Client: The target is a DUF6916 domain-containing protein from Pseudomonadota: MYLMKPEDFEPWVGRSVRIATVPEPVEITLVRLQRKPVFIGAEREPFSLFFESPEDVYLLDAAYEFDCGRGGPYTILISQLQPKNGRRRYQAVFN

The starting antibody Fv, numbered sequentially along each chain, is: VH: EVQLAESGGGLVQPGGSLRLSCAASGFTLSDYFMHWVRQVTGNGLEWVSTILKDGSTSYSDSVKGRFTVSRENAKNALFLQINGLRAGDTAVYYCARASSSDVDALDLWGRGTLVTVSS VL: DIQMTQSPSSLSASLGDRVTITCRASQTIDDFLNWYQQKPGKAPKLLIYGNNILAIGVPSRFSGSGSGTDFTLTISSLQPEDFATYYCQQDDSSFRLTFGQGTRLEIK

Backbone model:
């Protein structure tokens, strides 16, 4: 059982990642990784990932399979954020 | 120890050019997003340019077409070629490293290098 | 681009005072707002990232808060080393950075 860590995603910040969707996979951009202070009892450094897509790529509040090249694929739960500057945005939180 | 050191500033006539350098020590520069930020006399900070880990670049509108950011990994150094200089480009130029905690936060800055464009 | 406006432009305060500096965005932004401290002749130093997360080594008397367009840096009990100019900064997710014009904090 592998615990996802910020180091697994850091090389991909600013780059496209591939998501296994039907009928075709889609690509969205990993635009930000935010690390948070470690609290007592934490099993990993907490962090959040933030993604953007064009308006014509629409993802739900759901878990998807992410392909970041190496170490994956990862199953990641994302949540929609309010669109900004004509782009859709998503967040994944890891506690 | 971890630090950034800028050089290459100086006095230049309008229309002239300079090449600014930023030497990184204590870390591998290509593992981070790197930025140039300038400070005009009177305390204003202004973002100038960014180079991403994959070498992609972005520029503020005020310098686009005149400035070019680049990186030489073998030298662990960042460069800014500044052409077509104007009075408004007079500033202290800093190189800055994006934090590993948040890529839009700048957690390491050099001491800056002064560019003065004579009138 | 998004304009960031700080207020006040300067203020004087006494040791031990609670100090509040505000930063207003020209449009709604995310909580990706950073604060920097700059002393004369020195480069800026990161204080707070992500609106309210203290950078390593920053004393707990500093705090950040706010959302939307209005953000606040608070120093709960002013110390001698806190006299400096403070800048807010945000990134609009296009890897373009925008800074506030600065707030100078002086000793009364």
């Amino acid at each position: 059982m592998y615990l996802m860590k910020p180091e697994d995603f850091e090389p991909w910040v600013g780059r496209s990642v591939r998501i296994a969707t039907v009928p075709e996979p889609v690509e969205i951009t990993l635009v930000r990784l935010q690390r948070k202070p470690v609290f007592i009892g934490a099993e990993r450094e907490p962090f959040s990932l933030f993604f953007e897509s064009p308006e014509d790529v629409y993802l739900l509040d759901a878990a998807y399979e992410f392909d970041c090249g190496r170490g994956g694929p990862y199953t990641i739960l994302i949540s929609q954020l309010q669109p900004k500057n004509g782009r859709r945005r998503y967040q994944a939180v890891f506690n | 120890e971890v630090q950034l050191a800028e050089s290459g500033g100086g006095l230049v006539q309008p229309g002239g050019s300079l090449r600014l350098s930023c030497a990184a020590s204590g870390f591998t520069l290509s593992d981070y997003f790197m930025h140039w930020v300038r400070q005009v006399t009177g305390n204003g900070l202004e973002w100038v340019s960014t180079i991403l880990k994959d070498g992609s670049t972005s520029y503020s509108d005020s310098v686009k077409g005149r400035f070019t950011v680049s990186r030489e990994n073998a030298k662990n150094a960042l460069f800014l070629q500044i052409n077509g200089l104007r009075a408004g480009d007079t500033a202290v130029y800093y190189c800055a490293r994006a934090s590993s905690s948040d890529v839009d936060a700048l957690d390491l800055w050099g001491r800056g290098t002064l560019v003065t464009v004579s009138s | 681009d998004i304009q960031m406006t700080q207020s006040p432009s300067s203020l004087s305060a006494s040791l031990g005072d609670r100090v509040t500096i505000t930063c207003r965005a020209s449009q709604t932004i995310d909580d990706f707002l950073n604060w920097y401290q700059q002393k004369p002749g020195k480069a800026p130093k990161l204080l707070i990232y992500g609106n309210n997360i203290l950078a390593i080594g920053v004393p707990s008397r500093f705090s950040g808060s706010g959302s939307g367009t209005d953000f606040t840096l608070t120093i709960s009990s002013l110390q001698p080393e806190d006299f400096a100019t403070y800048y807010c900064q945000q990134d609009d997710s296009s890897f373009r950075l925008t800074f506030g014009q600065g707030t100078r904090l002086e000793i009364k």

Consultant: Every structure and effect here is a computational prediction for the binding interface, not a measurement.

Client: In the model, does light D92V tighten or loosen the complex?

Consultant: It loosens the modelled complex greatly. In CDR-L3, D92 only grazes the target's K84 and N85, yet with valine no reliable pose emerges. An acid may suit that lysine's neighborhood better than a branched hydrocarbon does.

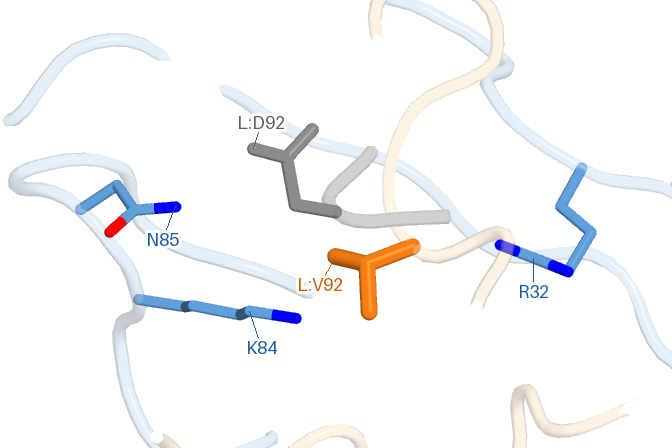
Light D92V overlaid on the earlier pose near target R32, K84 and N85, with old side chains gray, new ones orange and target residues blue. Only one of the repeated predictions is pictured each time, with dashes for its possible hydrogen bonds; the description keeps to bonds found in a majority of the models.

Client: Is light G50S with light S93G harmful or helpful?

Consultant: Harmful, by prediction. G50 in CDR-L2 brushes target Q34, and S93 in CDR-L3 hydrogen-bonds to target E52. The candidate has no dependable pose. Crowding at 50 or a floppier loop at 93 could be responsible.

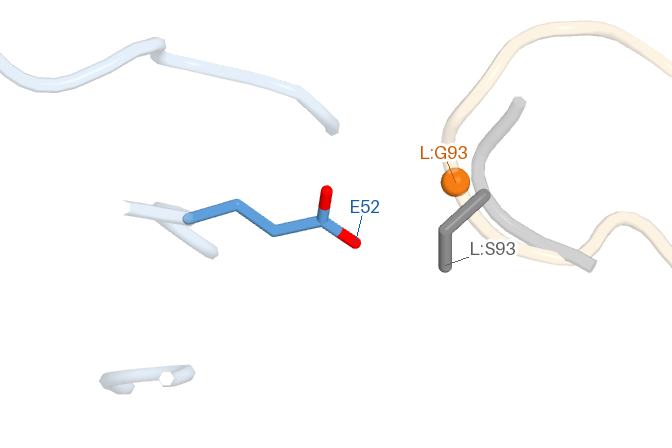
Light S93G beside target E52.

Client: Is the candidate with heavy F33I and D104Y plus light Y49K and S94N an improvement?

Consultant: Yes, a large predicted improvement, and it becomes the template, our best design so far. The pose shifts. In CDR-H3, heavy 104 trades a salt bridge with target R32 for tyrosine packing against V31 and E52 and a hydrogen bond to E52. Heavy 33 in CDR-H1 moves from target V13 to G14. Light N94, where serine had no lasting contact, makes a backbone hydrogen bond to E52 and rests against R87.

Light framework position 49 and heavy S100 and S101 lose their bonds to target R35, while heavy K53 moves from the E10 backbone to that of V13, beside R15. No single mutation can take the credit.

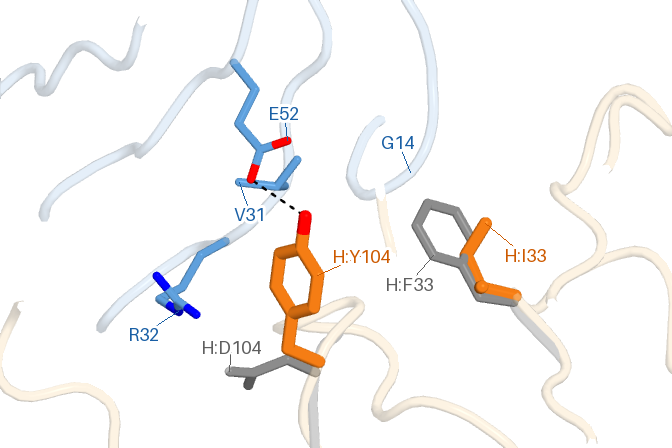
Heavy D104Y and F33I near target G14, V31, R32 and E52, with the old binder overlaid on the new pose.

Client: Should heavy D102Y with light F95L be avoided?

Consultant: Yes, predicted binding drops sharply. Heavy D102 lies against target R32 and forms a salt bridge with it, while light F95 leans on T29. The model cannot place this candidate with confidence. Losing the charge pair is a plausible cause, though the smaller side chain at 95 may contribute.

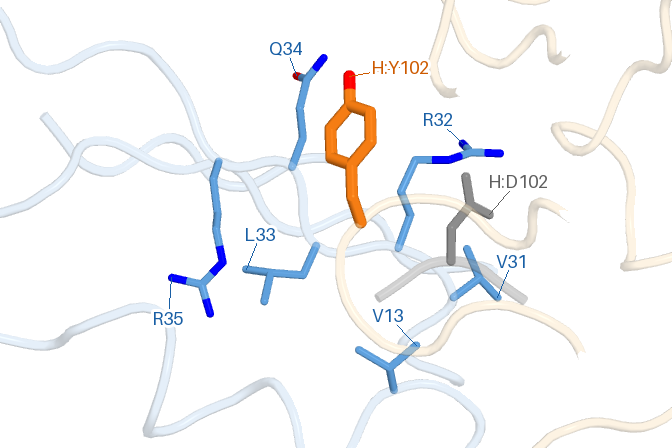
Heavy D102Y overlaid on the earlier pose near target V31, R32, L33 and Q34.

Client: Weaker or stronger: heavy L29F, K53P and Y104S with light R96K?

Consultant: Much weaker in the model, with no trustworthy pose. Heavy L29 and light R96 have no stable target contacts to lose. However, proline cannot reproduce K53's reach to target V13 and R15, and serine lacks the ring that Y104 lays against V31 and E52. Either loss could matter.

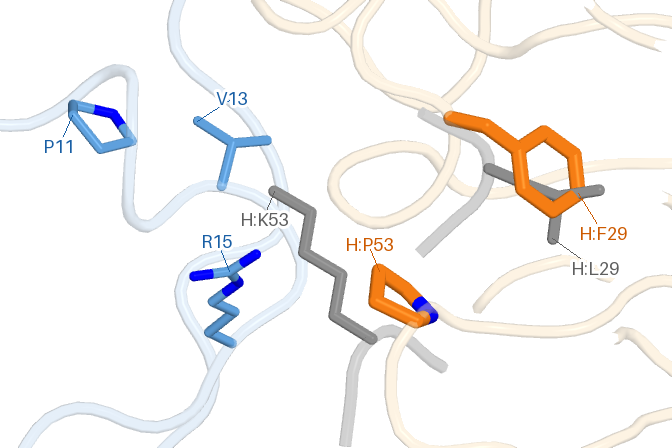
Heavy K53P and L29F with target P11, V13 and R15.

Client: Is light N94Y a gain or a loss?

Consultant: Seemingly a large loss in predicted binding. The pose shifts, and position 94 leaves target E52 and R87 to lie against G14, T29 and V31. Light D30 and D92 gain salt bridges to K84, but heavy Y104 loses its V31 packing and E52 hydrogen bond. The new ring appears to compete for the surface Y104 uses.

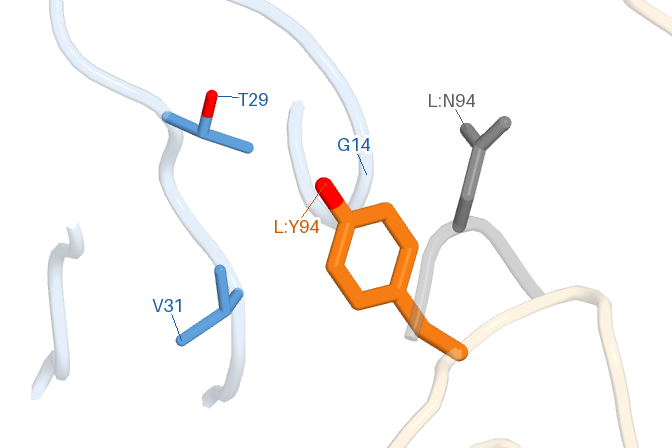
Light N94Y near target G14, T29 and V31, with the old binder overlaid on the new pose.

Client: Does light D92A tighten or loosen the complex?

Consultant: It loosens the modelled complex. Alanine keeps the template's backbone hydrogen bond to target N85, so the contacts don't explain the decline. Since valine also fares badly here, the aspartate may help through longer-range attraction to K84.

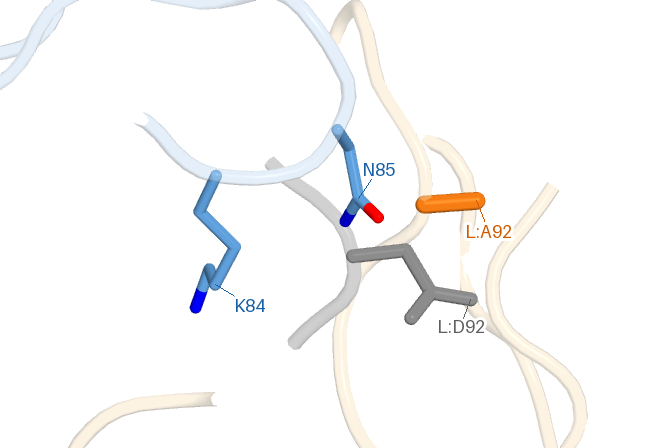
Light D92A beside target K84 and N85.

Client: Is heavy K53F harmful or helpful?

Consultant: Helpful in the prediction, and it joins the template. In CDR-H2, lysine hydrogen-bonds to the target's V13 backbone but brings a positive charge close to R15. Phenylalanine packs against G14 and R15 instead. Removing the repulsion and covering the exposed glycine probably outweigh losing that bond and light F95's contact with T29.

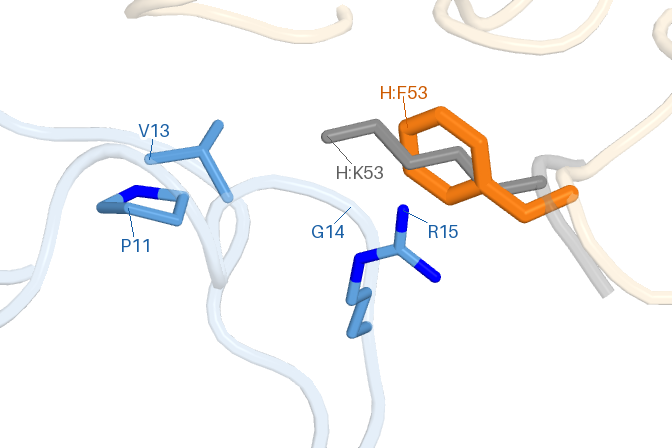
Heavy K53F among target V13, G14 and R15.

Client: Does heavy S101L with light N94V improve on the template?

Consultant: No, it is predicted to be a long step backward, with no convincing pose. In the template, heavy S101 pairs backbone to backbone with target L33, and light N94 bonds through its backbone to E52 and touches R87. Bulkier or more branched side chains might disturb those bonds, but the two effects cannot be separated.

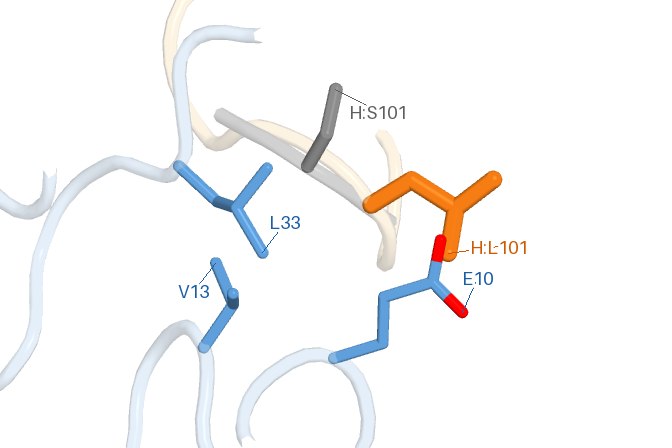
Heavy S101L near target E10, V13 and L33.

Client: Should heavy I33F with heavy F53W be avoided?

Consultant: Yes, computed binding falls steeply, although the contacts hardly show why. Position 33 still sits against target G14. Tryptophan keeps the R15 packing and hydrogen-bonds to the G14 backbone, and light S93 gains a bond to E52. Enlarging both side chains may crowd the patch around G14.

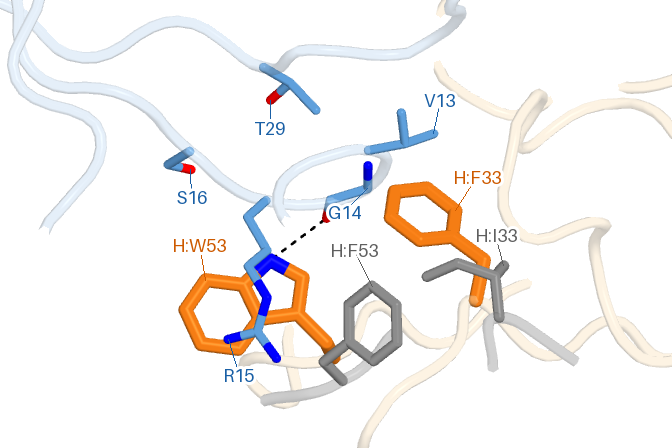
Heavy F53W and I33F near target V13, G14 and R15.

Client: Weaker or stronger: heavy A105V with light L33V?

Consultant: Stronger, by prediction, and both mutations enter the template. Neither position holds a target contact before or after, so any benefit is presumably indirect, perhaps through better support of CDR-H3 and CDR-L1.

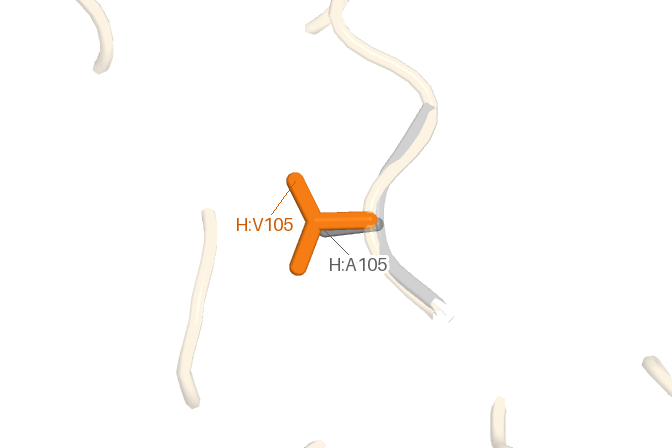
Heavy A105V, with no target residue near enough to draw.

Client: Is heavy Y104V a gain or a loss?

Consultant: A large predicted loss. Valine merely skims target R32, giving up tyrosine's packing against V31 and E52 and its hydrogen bond to E52. A new salt bridge from light D30 to K84 does not compensate. This isolates Y104, whose reach and hydroxyl seem to offer what a short hydrophobic group cannot.

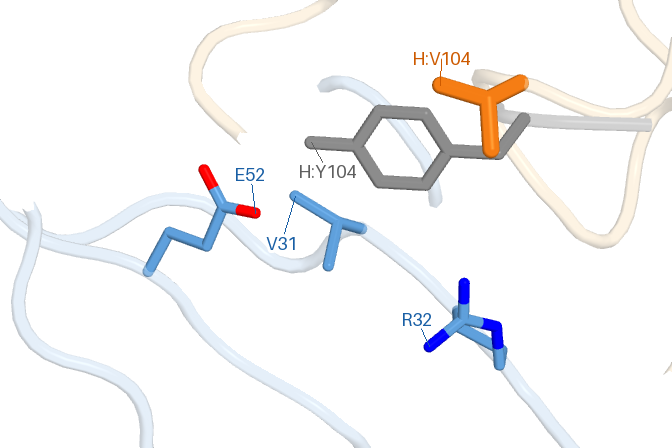
Heavy Y104V near target V31, R32 and E52.

Client: Do heavy S101E, V103I and Y104R with light N94R tighten or loosen the complex?

Consultant: They loosen it greatly in the model. Heavy E101 keeps the backbone bond to target L33 and gains a salt bridge to R35, but sits near the acidic E10. Light R94 likewise pairs with E52 but lies against the basic R87. Heavy I103 holds V31 and loses V13, while R104 abandons V31 and E52 and approaches R32.

Heavy I33 also loses G14, and heavy S100 loses E10. Each added charge meets a like charge, which may contribute, though losing Y104 could be enough.

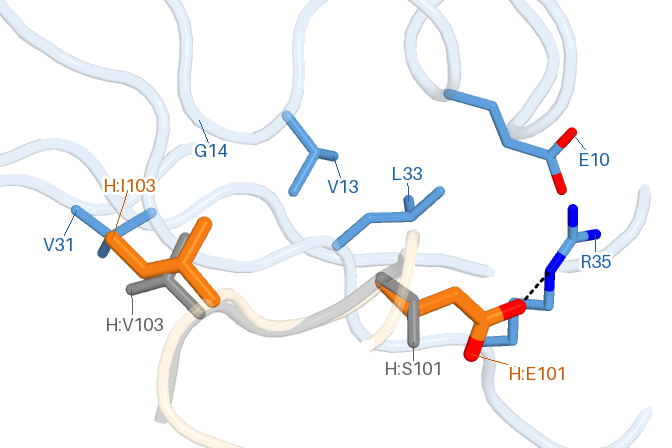
Heavy S101E and V103I near target E10, V13, V31, L33 and R35.

Client: Is heavy S101A with light D91N harmful or helpful?

Consultant: Neither; the prediction is roughly neutral, so the template stands. Alanine preserves the backbone pairing with target L33. Light 91 gives up salt bridges to R32 and K84, but hydrogen-bonds to R32 and retains its backbone bond to K84. It also stops placing a negative charge near E52, which may offset the loss.

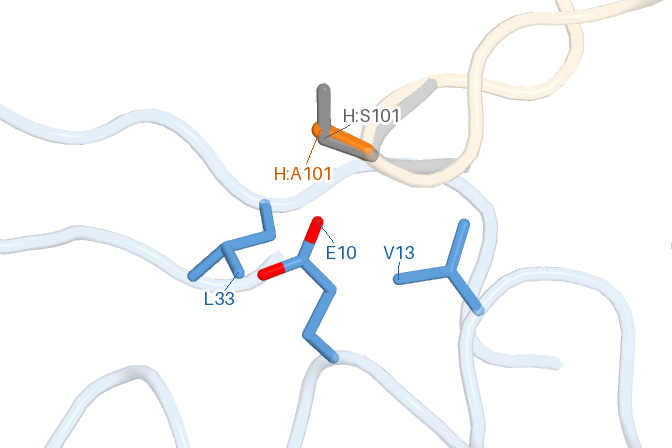
Heavy S101A near target E10, V13 and L33.

Client: Is light S93A an improvement?

Consultant: No, it is predicted to be on par, and serine stays. Both residues nestle against target K84 and R87, so the hydroxyl appears dispensable in this pose.

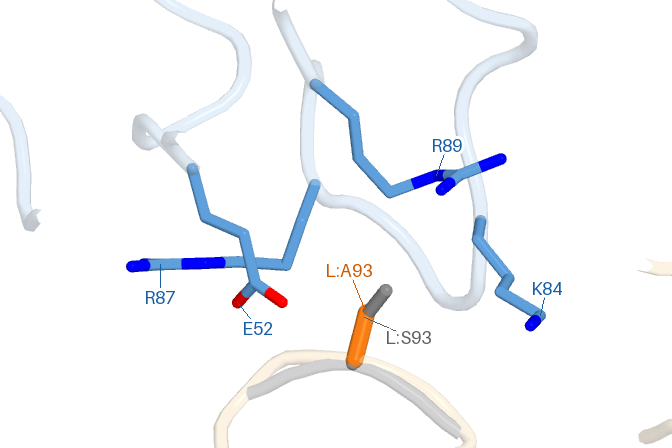
Light S93A near target E52, K84 and R87.

Client: Should heavy I33V and D102L with light D91N and F95V be avoided?

Consultant: Yes, predicted binding drops sharply and the pose becomes uncertain. Heavy I33, on target G14, and light F95, at the edge of T29 and E52, both shrink. Heavy D102 and light D91 both lose the charge that pairs with R32. D91N is tolerated alongside S101A, so suspicion falls on D102L or on removing both acids together, without proof.

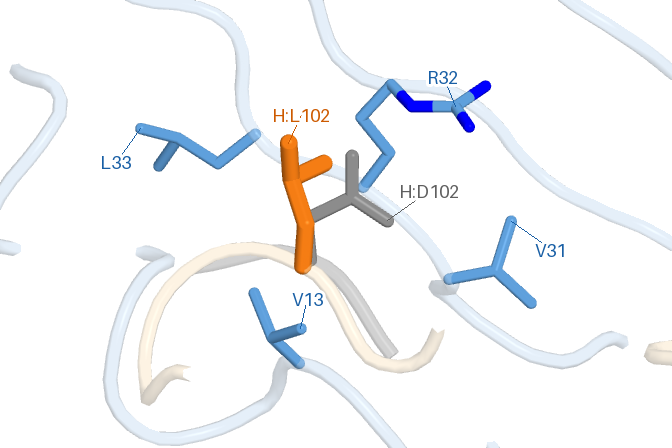
Heavy D102L overlaid on the earlier pose near target V31, R32 and L33.

Client: Weaker or stronger: heavy F53L?

Consultant: Neither, in the model, so phenylalanine stays. Leucine covers the same target residues, G14 and R15, and light F95 picks up contacts with T29 and V31. An aromatic ring seems unnecessary if a nonpolar side chain fills the space.

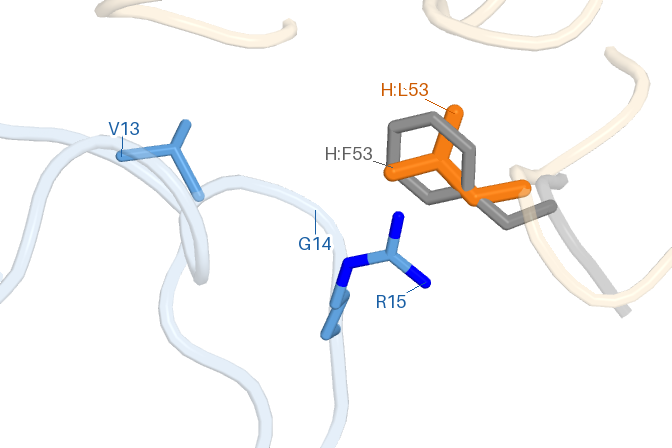
Heavy F53L near target V13, G14 and R15.

Client: Which design comes out best overall?

Consultant: The template carrying heavy F33I, K53F, D104Y and A105V with light L33V, Y49K and S94N. It is predicted to bind far better than the start, with a confidently modelled interface: VH: EVQLAESGGGLVQPGGSLRLSCAASGFTLSDYIMHWVRQVTGNGLEWVSTILFDGSTSYSDSVKGRFTVSRENAKNALFLQINGLRAGDTAVYYCARASSSDVYVLDLWGRGTLVTVSS VL: DIQMTQSPSSLSASLGDRVTITCRASQTIDDFVNWYQQKPGKAPKLLIKGNNILAIGVPSRFSGSGSGTDFTLTISSLQPEDFATYYCQQDDSNFRLTFGQGTRLEIK

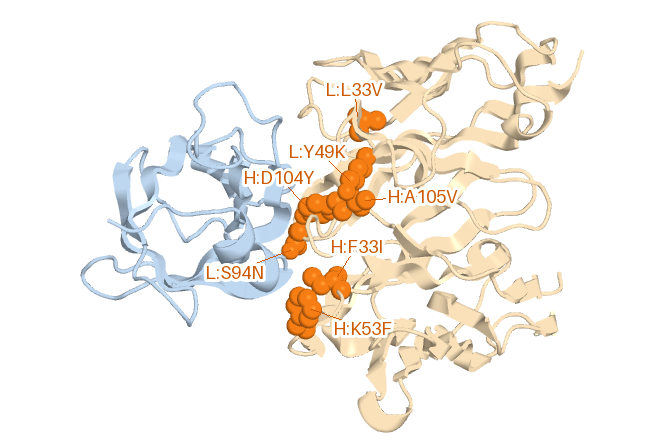
The final complex, with the target pale blue, the binder pale orange and side chains that differ from the start as orange spheres.

Client: What does this target want from a binder?

Consultant: The predictions favor a CDR-H3 that pairs its backbone with target V31 and L33. It presents a small residue at heavy 101, an aspartate at 102 for R32, a valine at 103 against V13 and V31, and a tyrosine at 104 for V31 and E52. Around target G14 and R15, they favor moderate nonpolar side chains: isoleucine at heavy 33 and phenylalanine or leucine at 53.

On the light chain, D30 pairs with target R89, and F32 covers R32, Q34 and F50. The favored CDR-L3 has aspartate or perhaps asparagine at 91, aspartate at 92, serine or alanine at 93 and asparagine at 94, facing K84, N85, R87 and E52.

The predictions argue against replacing heavy Y104, making light 92 nonpolar or putting tyrosine at light 94. Less certainly, they disfavor removing heavy D102, enlarging heavy 33 and 53 together, and adding charges beside like charges on the target.